# Side-chain choices in a minibinder against WcaF

The target was the Bacteroides colanic acid biosynthesis acetyltransferase WcaF, or a domain of it: MNKTDLSKYPVGEWASNVSVVKRTLWFFLNSMFLQSSLFPMMGFKKWLLRKFGAKIGKGVFIKPSVNIKYPWNLTIGDDTWIGEGVWIDNLGKVSIGSNVCISQDSMLMCGNHNYKKSAFNLMVGEITIEDGVWVGAKCLVCPGVTLHSHAVLAVGSVASTDLETYSIYRGNPAVKIKDRIIE

The first template was a 90-residue minibinder: SAENAKPADDLEEAMDTIVLLAVLLKKGGSEEEANEYAERLYDFALDLLEAEKEKADDDEEAPKRIEEIREDFKKTFRERYGEAEFINRR

The predicted pose of the binder on its target:
């Protein structure tokens, strides 16, 4: 019977297009300004994200305690709200549209590990959240998932597959429970 | 390629960014709040430079370049941010 052997993990197989120095500096700044529950200057946060390569639209609202791993992999459209404690773990590209609400403590997770391999190899999948989507509080969006326009992921749910447009999903795994009707 | 001195260029860019951040914070906040953040930035910058200097094993030129960057950073930080007690401690 084969076993998991983390000592065989191929360190460095995943290659960033950004230098170690830039990643280390960002890790510090993310901790100091983005993850801080006390730092109030939202304009400064958005400017900082843009300086490090994020594409941030107009009217974006970012609450305290937000964790953004790699700004150069991030696009956020206009008037989108990023809730308190949201974790954008974007080893790969994360594209968030306009008028999206990502509620508190939710996680967008681009990274996974291949449990079928002894070396526990890293797997990275992109995440796309189209316009008008609402991600409820304490949700997890898994690698490679697309939340199509105006989909809703209900509180506490795990999206492991794509969500259809104008549809409300709930649970783990999240399944469609009804259509979204906007008056 | 041999024409790309990426580690030293990356460090210079990081140091310039840190100075800019400290200056912007001073303009946007109270002196006490600005000094607290600026001290953390200053300390991080020096820690980063020291870590990179320790990685420069067999390249006799890299430690010298990193030390030049360190001295330039300290000078530029003082000139642009202003005087503060933490600047003279390291």
């Amino acid at each position: 019977m084969n076993k998991t052997d983390l000592s065989k993990y191929p360190v460095g197989e995943w290659a960033s297009n950004v230098s170690v120095v830039k990643r280390t500096l960002w890790f510090f700044l993310n901790s100091m300004f983005l993850q801080s529950s006390l730092f109030p200057m939202m304009g400064f946060k958005k400017w900082l994200l843009r300086k490090f390569g994020a594409k941030i639209g107009k009217g974006v609202f970012i609450k305290p305690s937000v964790n953004i791993k790699y700004p150069w992999n991030l696009t956020i459209g206009d008037d989108t709200w990023i809730g308190e404690g949201v974790w954008i773990d974007n080893l790969g590209k994360v594209s968030i549209g306009s008028n999206v609400c990502i509620s508190q403590d939710s996680m967008l997770m681009c990274g996974n590990h291949n449990y079928k391999k002894s070396a526990f190899n890293l797997m990275v999948g992109e995440i796309t959240i189209e316009d008008g989507v609402w991600v409820g509080a304490k949700c997890l969006v898994c690698p490679g998932v697309t939340l199509h326009s105006h989909a809703v992921l209900a509180v506490g749910s795990v999206a492991s597959t794509d969500l259809e447009t104008y549809s409300i999903y709930r649970g783990n795994p999240a399944v469609k429970i009804k259509d979204r009707i906007i008056e | 390629s041999a024409e790309n001195a990426k580690p030293a260029d990356d460090l210079e860019e990081a140091m310039d960014t840190i100075v800019l951040l400290a200056v912007l914070l001073k303009k946007g906040g109270s002196e006490e709040e600005a000094n607290e953040y600026a001290e953390r930035l200053y300390d991080f910058a020096l820690d980063l430079l020291e870590a990179e200097k320790e990685k420069a094993d067999d390249d006799e030129e890299a430690p010298k370049r990193i030390e030049e960057i360190r001295e330039d950073f300290k000078k530029t930080f003082r000139e642009r941010y202003g005087e503060a007690e933490f600047i003279n401690r390291r």

The site was largely helical and hydrophobic. Binder helix 1 ran from target Val21 and Leu25 to an aromatic patch of target Phe33, Phe39, Phe44 and Trp47, also touching target Lys51. Helix 2 lay across target Thr24, Phe28 and Met32.

All structures and binding effects described here were computed, not measured. Each step was compared with the template, meaning the best design up to that point.

## The aromatic patch and the Phe28–Met32 surface

Step 1 mutated the binder with Leu25→Arg/Lys55→Glu, and predicted affinity fell sharply. Binder Leu25 had rested against target Phe33, Phe39 and Phe44, while binder Lys55 only grazed target Val20. The variant could not be placed reliably, but burying a charge among phenylalanine rings was a likely cost.

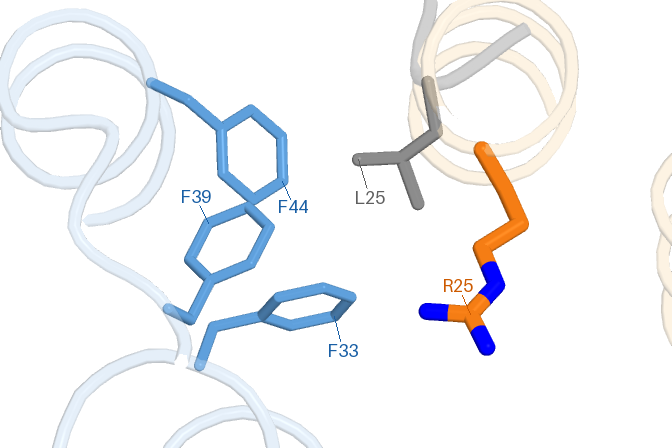
Binder Leu25→Arg beside target Phe33, Phe39 and Phe44, with the old side chain gray, the new one orange and target residues blue. In every panel, a dashed line is a polar contact in that particular model; the discussion ignores those that don't recur across predictions.

Leu21→Met/Arg40→Val was computed to be strongly unfavorable. Binder Leu21 had sat among target Leu29, Phe44, Trp47 and Leu48, and binder Arg40 against target Met32. No dependable binding mode emerged. Methionine may have fitted poorly, or valine may have been too short to replace arginine.

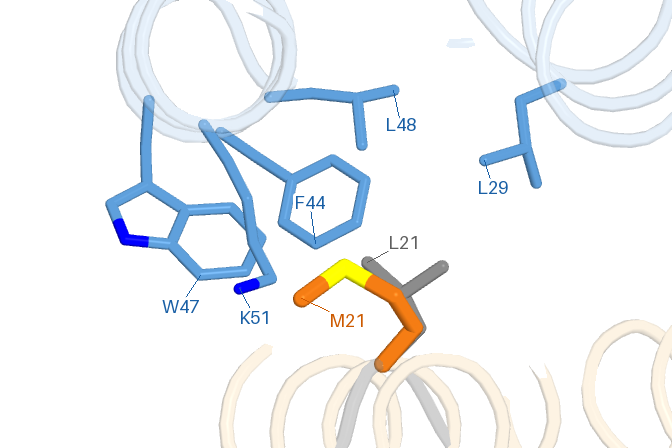
Binder Leu21→Met, overlaid on the template's pose, near target Leu29, Phe44, Trp47 and Leu48.

With Arg40→Asn/Phe44→Met, the design was predicted to bind more weakly. Binder Phe44, on helix 2, had covered target Thr24, Leu25 and Phe28. The new arrangement was uncertain, though both mutations plausibly removed useful nonpolar surface.

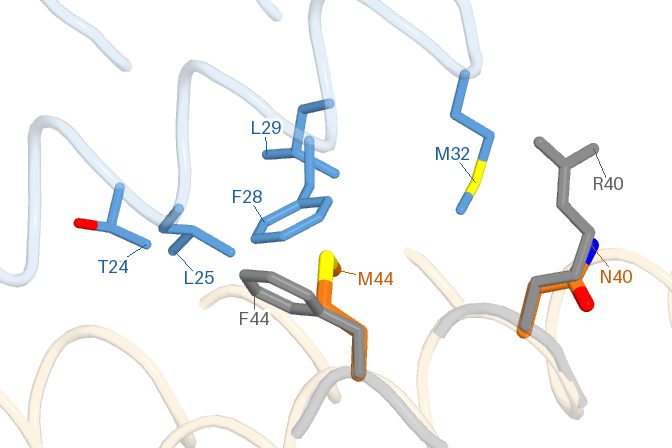
Binder Arg40→Asn/Phe44→Met facing target Thr24, Leu25, Phe28 and Met32.

Leu21→Lys/Lys55→Thr lowered predicted affinity steeply and left the binder's position unresolved. Since binder position 55 was peripheral, the likelier cause was a charged lysine facing target Phe44 and Trp47, with nothing to repay its loss of water.

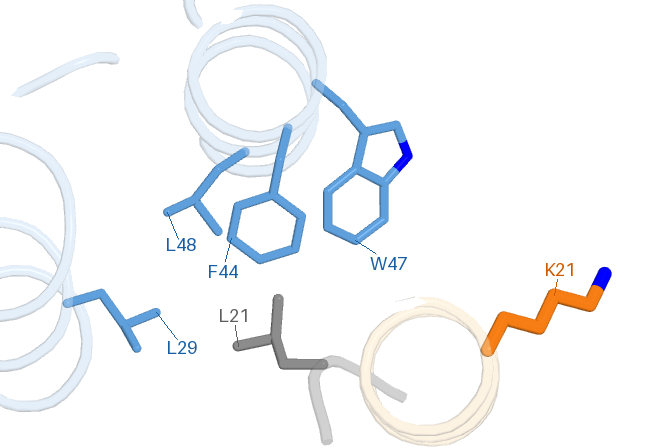
Binder Leu21→Lys, overlaid on the template's pose, among target Leu29, Phe44, Trp47 and Leu48.

Step 5, Phe44→Tyr/Glu52→Lys, was computed to be unfavorable. The tyrosine still met target Leu25 and Phe28 and hydrogen-bonded to the backbone of target Thr24 and Leu25. Binder position 52 stayed marginal, while binder Thr17 lost touch with target Lys51. The hydrogen bonding may not have offset the cost of burying a hydroxyl.

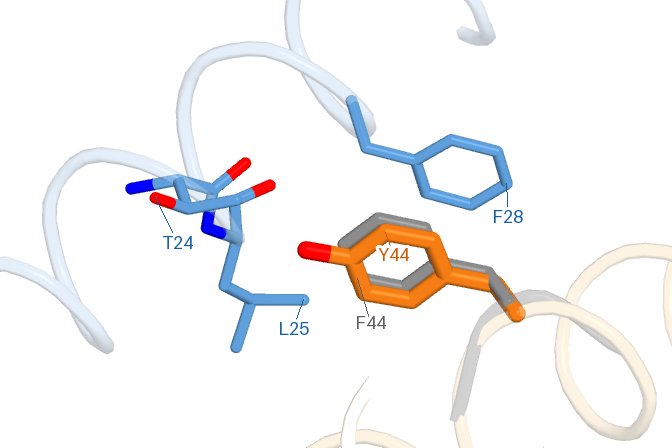
Binder Phe44→Tyr against target Thr24, Leu25 and Phe28.

The Leu25→Phe/Arg40→Tyr variant was predicted to bind far more weakly, so the starting design remained the template. Its contacts could not be established. Rigid rings may have crowded the target's phenylalanines or its Met32.

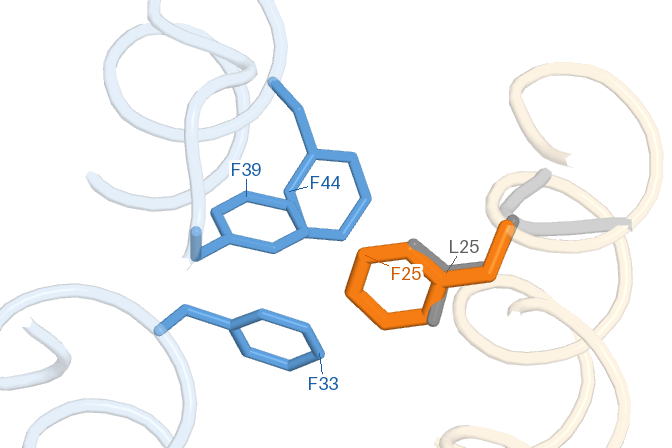
Binder Leu25→Phe, overlaid on the template's pose, beside target Phe33, Phe39 and Phe44.

After Leu21→Val/Leu25→Val, predicted affinity rose greatly, and both mutations entered the template. Binder Val21 kept target Phe44 and Trp47, gave up Leu29 and Leu48, and gained Phe33. Binder Val25 kept target Phe33 and Phe44 but lost Phe39. Elsewhere, binder Leu24 reached target Phe44 and binder Leu41 reached target Phe33, while binder Thr17 left target Lys51. Shorter side chains may have let the helices settle closer, though neither valine was tested alone.

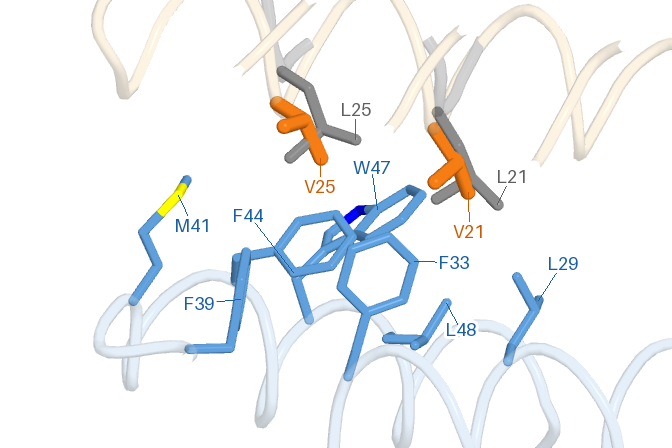
Binder Leu21→Val/Leu25→Val amid target Leu29, Phe33, Phe39, Phe44, Trp47 and Leu48.

## Around target Met32 and Val21

Leu41→Ile/Glu52→Pro caused a large drop in predicted affinity. In the template, binder Leu41 touched target Met32 and Phe33, and binder Glu52 touched target Val21. The variant had no trustworthy placement. Proline, which lacks a backbone NH, probably disturbed helix 2, and isoleucine's branching may also have altered the packing.

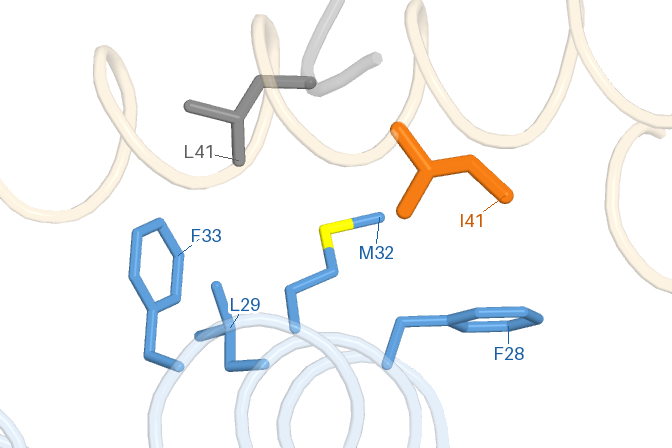
Binder Leu41→Ile near target Phe28, Leu29, Met32 and Phe33.

Step 9, Asp10→Ile/Ala14→Trp, was computed to be highly unfavorable. Binder Asp10 had leaned on target Val21, and binder Ala14 had brushed target Val21 and Leu25. Tryptophan may have overfilled that gap, although the modelled complex was too uncertain to show it.

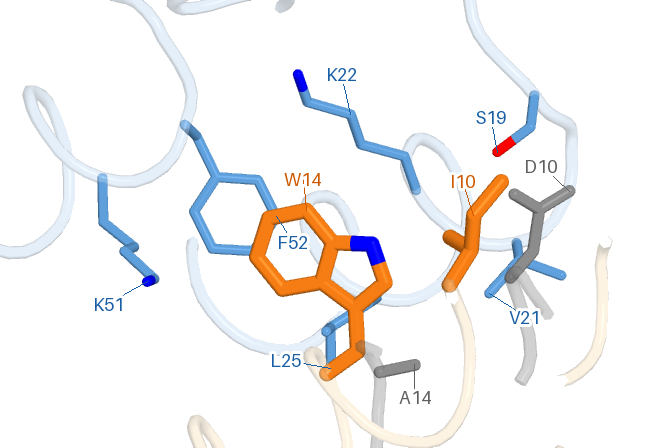
Binder Asp10→Ile/Ala14→Trp near target Ser19, Val21, Lys22 and Leu25.

## The rim at target Trp47

With Leu24→Glu/Val25→Leu, the design was predicted to bind more tightly and became the template. The restored binder Leu25 regained target Phe39, and binder Glu24 still lay against target Phe44 and Trp47, perhaps with its charge in water. Binder Asp10 picked up target Ser19, and binder Val21 exchanged target Phe33 for Leu29. Binder Leu20 and Leu41 lost target Trp47 and Phe33, respectively. Leucine's longer reach may have helped, which suggested that the earlier gain owed more to binder Val21.

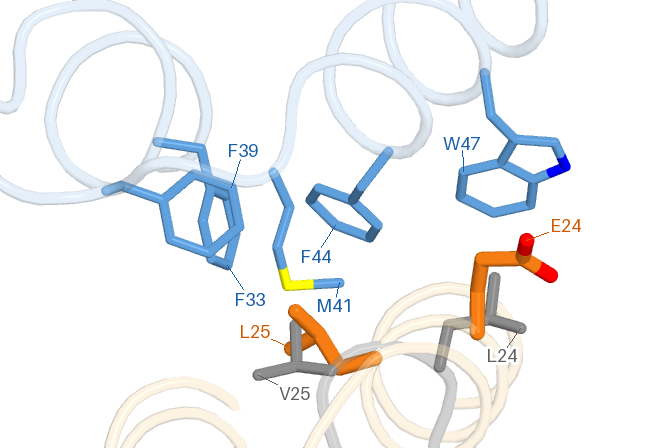
Binder Leu24→Glu/Val25→Leu against target Phe33, Phe39, Phe44 and Trp47.

Ala14→Ile/Glu24→Trp sent predicted affinity far down. The isoleucine engaged target Val21 and Leu25, and the tryptophan met target Phe44 and Trp47, but binder Asp10 and Leu11 both lost target Val21. The extra bulk may have levered that part of helix 1 away.

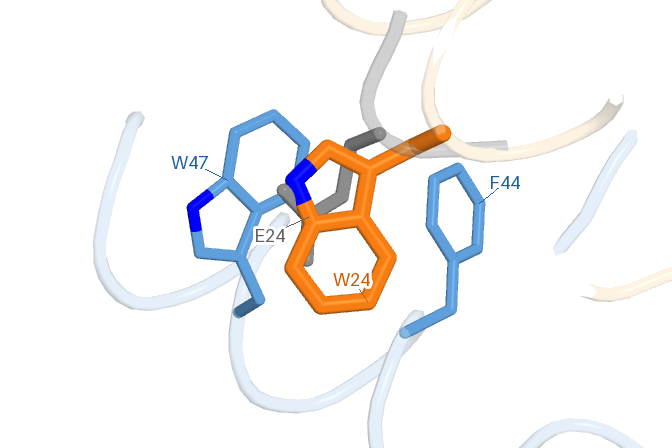
Binder Glu24→Trp beside target Phe44 and Trp47.

## The stretch from target Lys22 to Phe28

The design from step 12, Ala2→Leu/Phe44→Ser, was predicted to bind much more weakly. Serine held none of the ring's contacts with target Thr24, Leu25 and Phe28. Binder Leu2 newly reached target Lys22, and binder Leu41 regained target Phe33, but these additions apparently could not replace the aromatic packing.

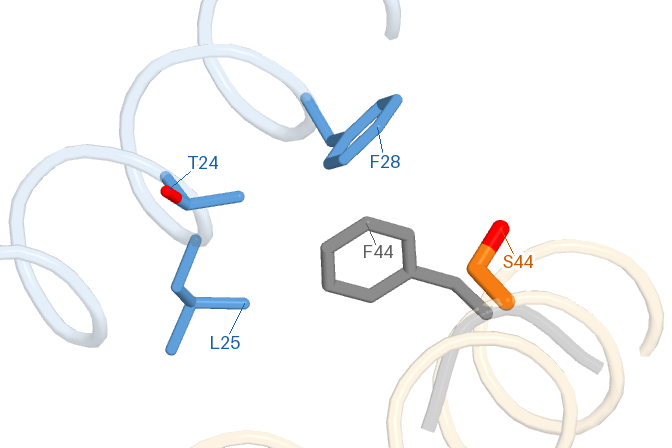
Binder Phe44→Ser opposite target Thr24, Leu25 and Phe28.

## Target Lys51 and the wider hydrophobic face

Pro7→Leu/Leu20→Asp was computed to be favorable and was carried into the template. Binder Leu20 had only skimmed target Trp47 and Lys51, whereas aspartate lay against that lysine and formed a salt bridge. Binder position 7 went from no steady contact to a faint one with target Val21. Charge pairing offered a plausible explanation, but removing proline may also have steadied helix 1.

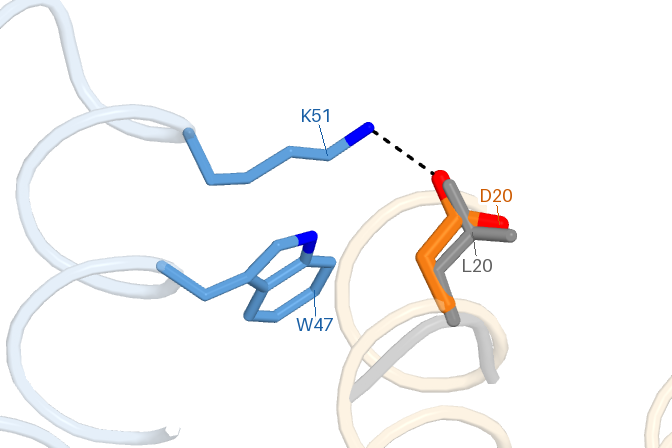
Binder Leu20→Asp beside target Trp47 and Lys51.

Following Asp20→Ile/Tyr37→Leu, predicted affinity fell. Binder position 20 traded its salt bridge for contact with target Trp47. Binder Tyr37 had spanned target Met32, Phe33 and Phe39, while leucine reached only target Leu29 and Met32. Either loss could have been responsible.

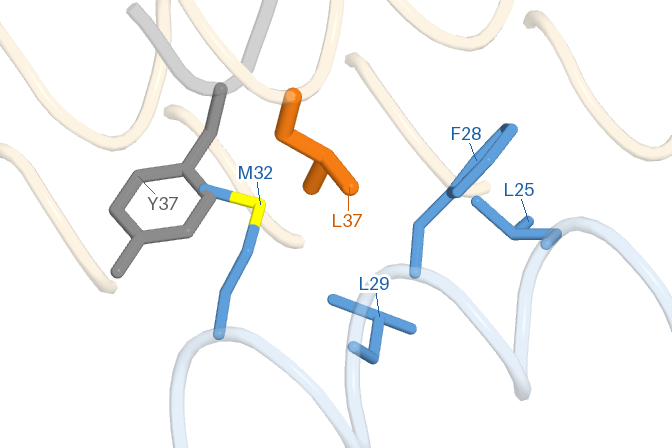
Binder Tyr37→Leu, with the template overlaid on the new pose, near target Phe28, Leu29 and Met32.

Asp10→Phe/Thr17→Tyr was computed to be very unfavorable. Binder position 10 moved from target Ser19 and Val21 to Trp47 and Leu48, and position 17 from target Leu25 and Phe52 to Phe44 and Trp47. Such different partners suggested that the binder had shifted across the site.

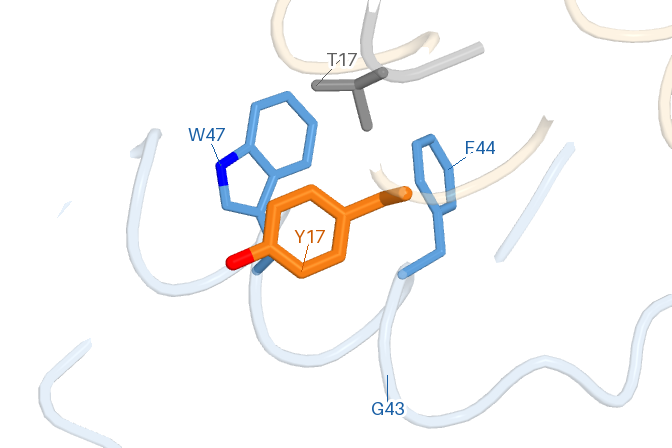
Binder Thr17→Tyr, with the template overlaid on the new pose, near target Gly43, Phe44 and Trp47.

## The whole interface

The best design carried Pro7→Leu/Leu20→Asp/Leu21→Val/Leu24→Glu and was predicted to bind far more tightly than the start, with a confidently modelled interface.

Its sequence was: SAENAKLADDLEEAMDTIVDVAVELKKGGSEEEANEYAERLYDFALDLLEAEKEKADDDEEAPKRIEEIREDFKKTFRERYGEAEFINRR

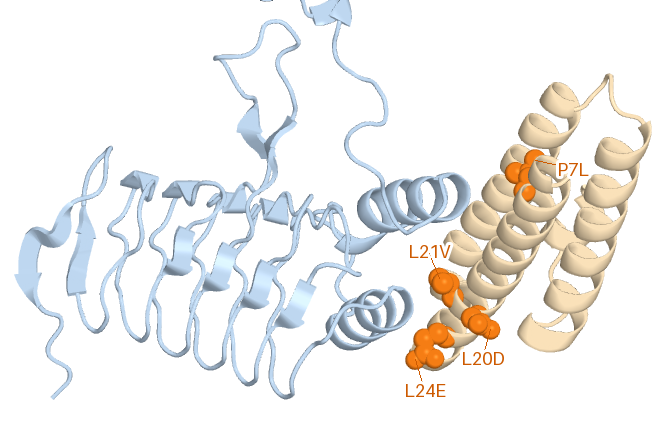
The final complex, with the target pale blue, the binder pale orange and side chains that differ from the start as orange spheres.

The predictions favored modest aliphatic side chains against the target's aromatic patch, namely valine at binder position 21 and leucine at 25. On helix 2 they favored keeping Tyr37 and Phe44 as broad aromatic contacts, with Arg40 and Leu41 over target Met32. Binder Asp10, Leu11, Thr17 and Ile18 covered the region around target Val21 and Leu25. Acidic residues suited the rim, with binder Asp20 paired to target Lys51 and binder Glu24 alongside target Trp47.

Because mutations came in pairs, individual effects remained inferences. With that caveat, the predictions argued against positive charge at binder positions 21 and 25, a ring at 25, replacing Phe44, proline at 52 in helix 2, and added bulk at 10, 14, 17 or 24.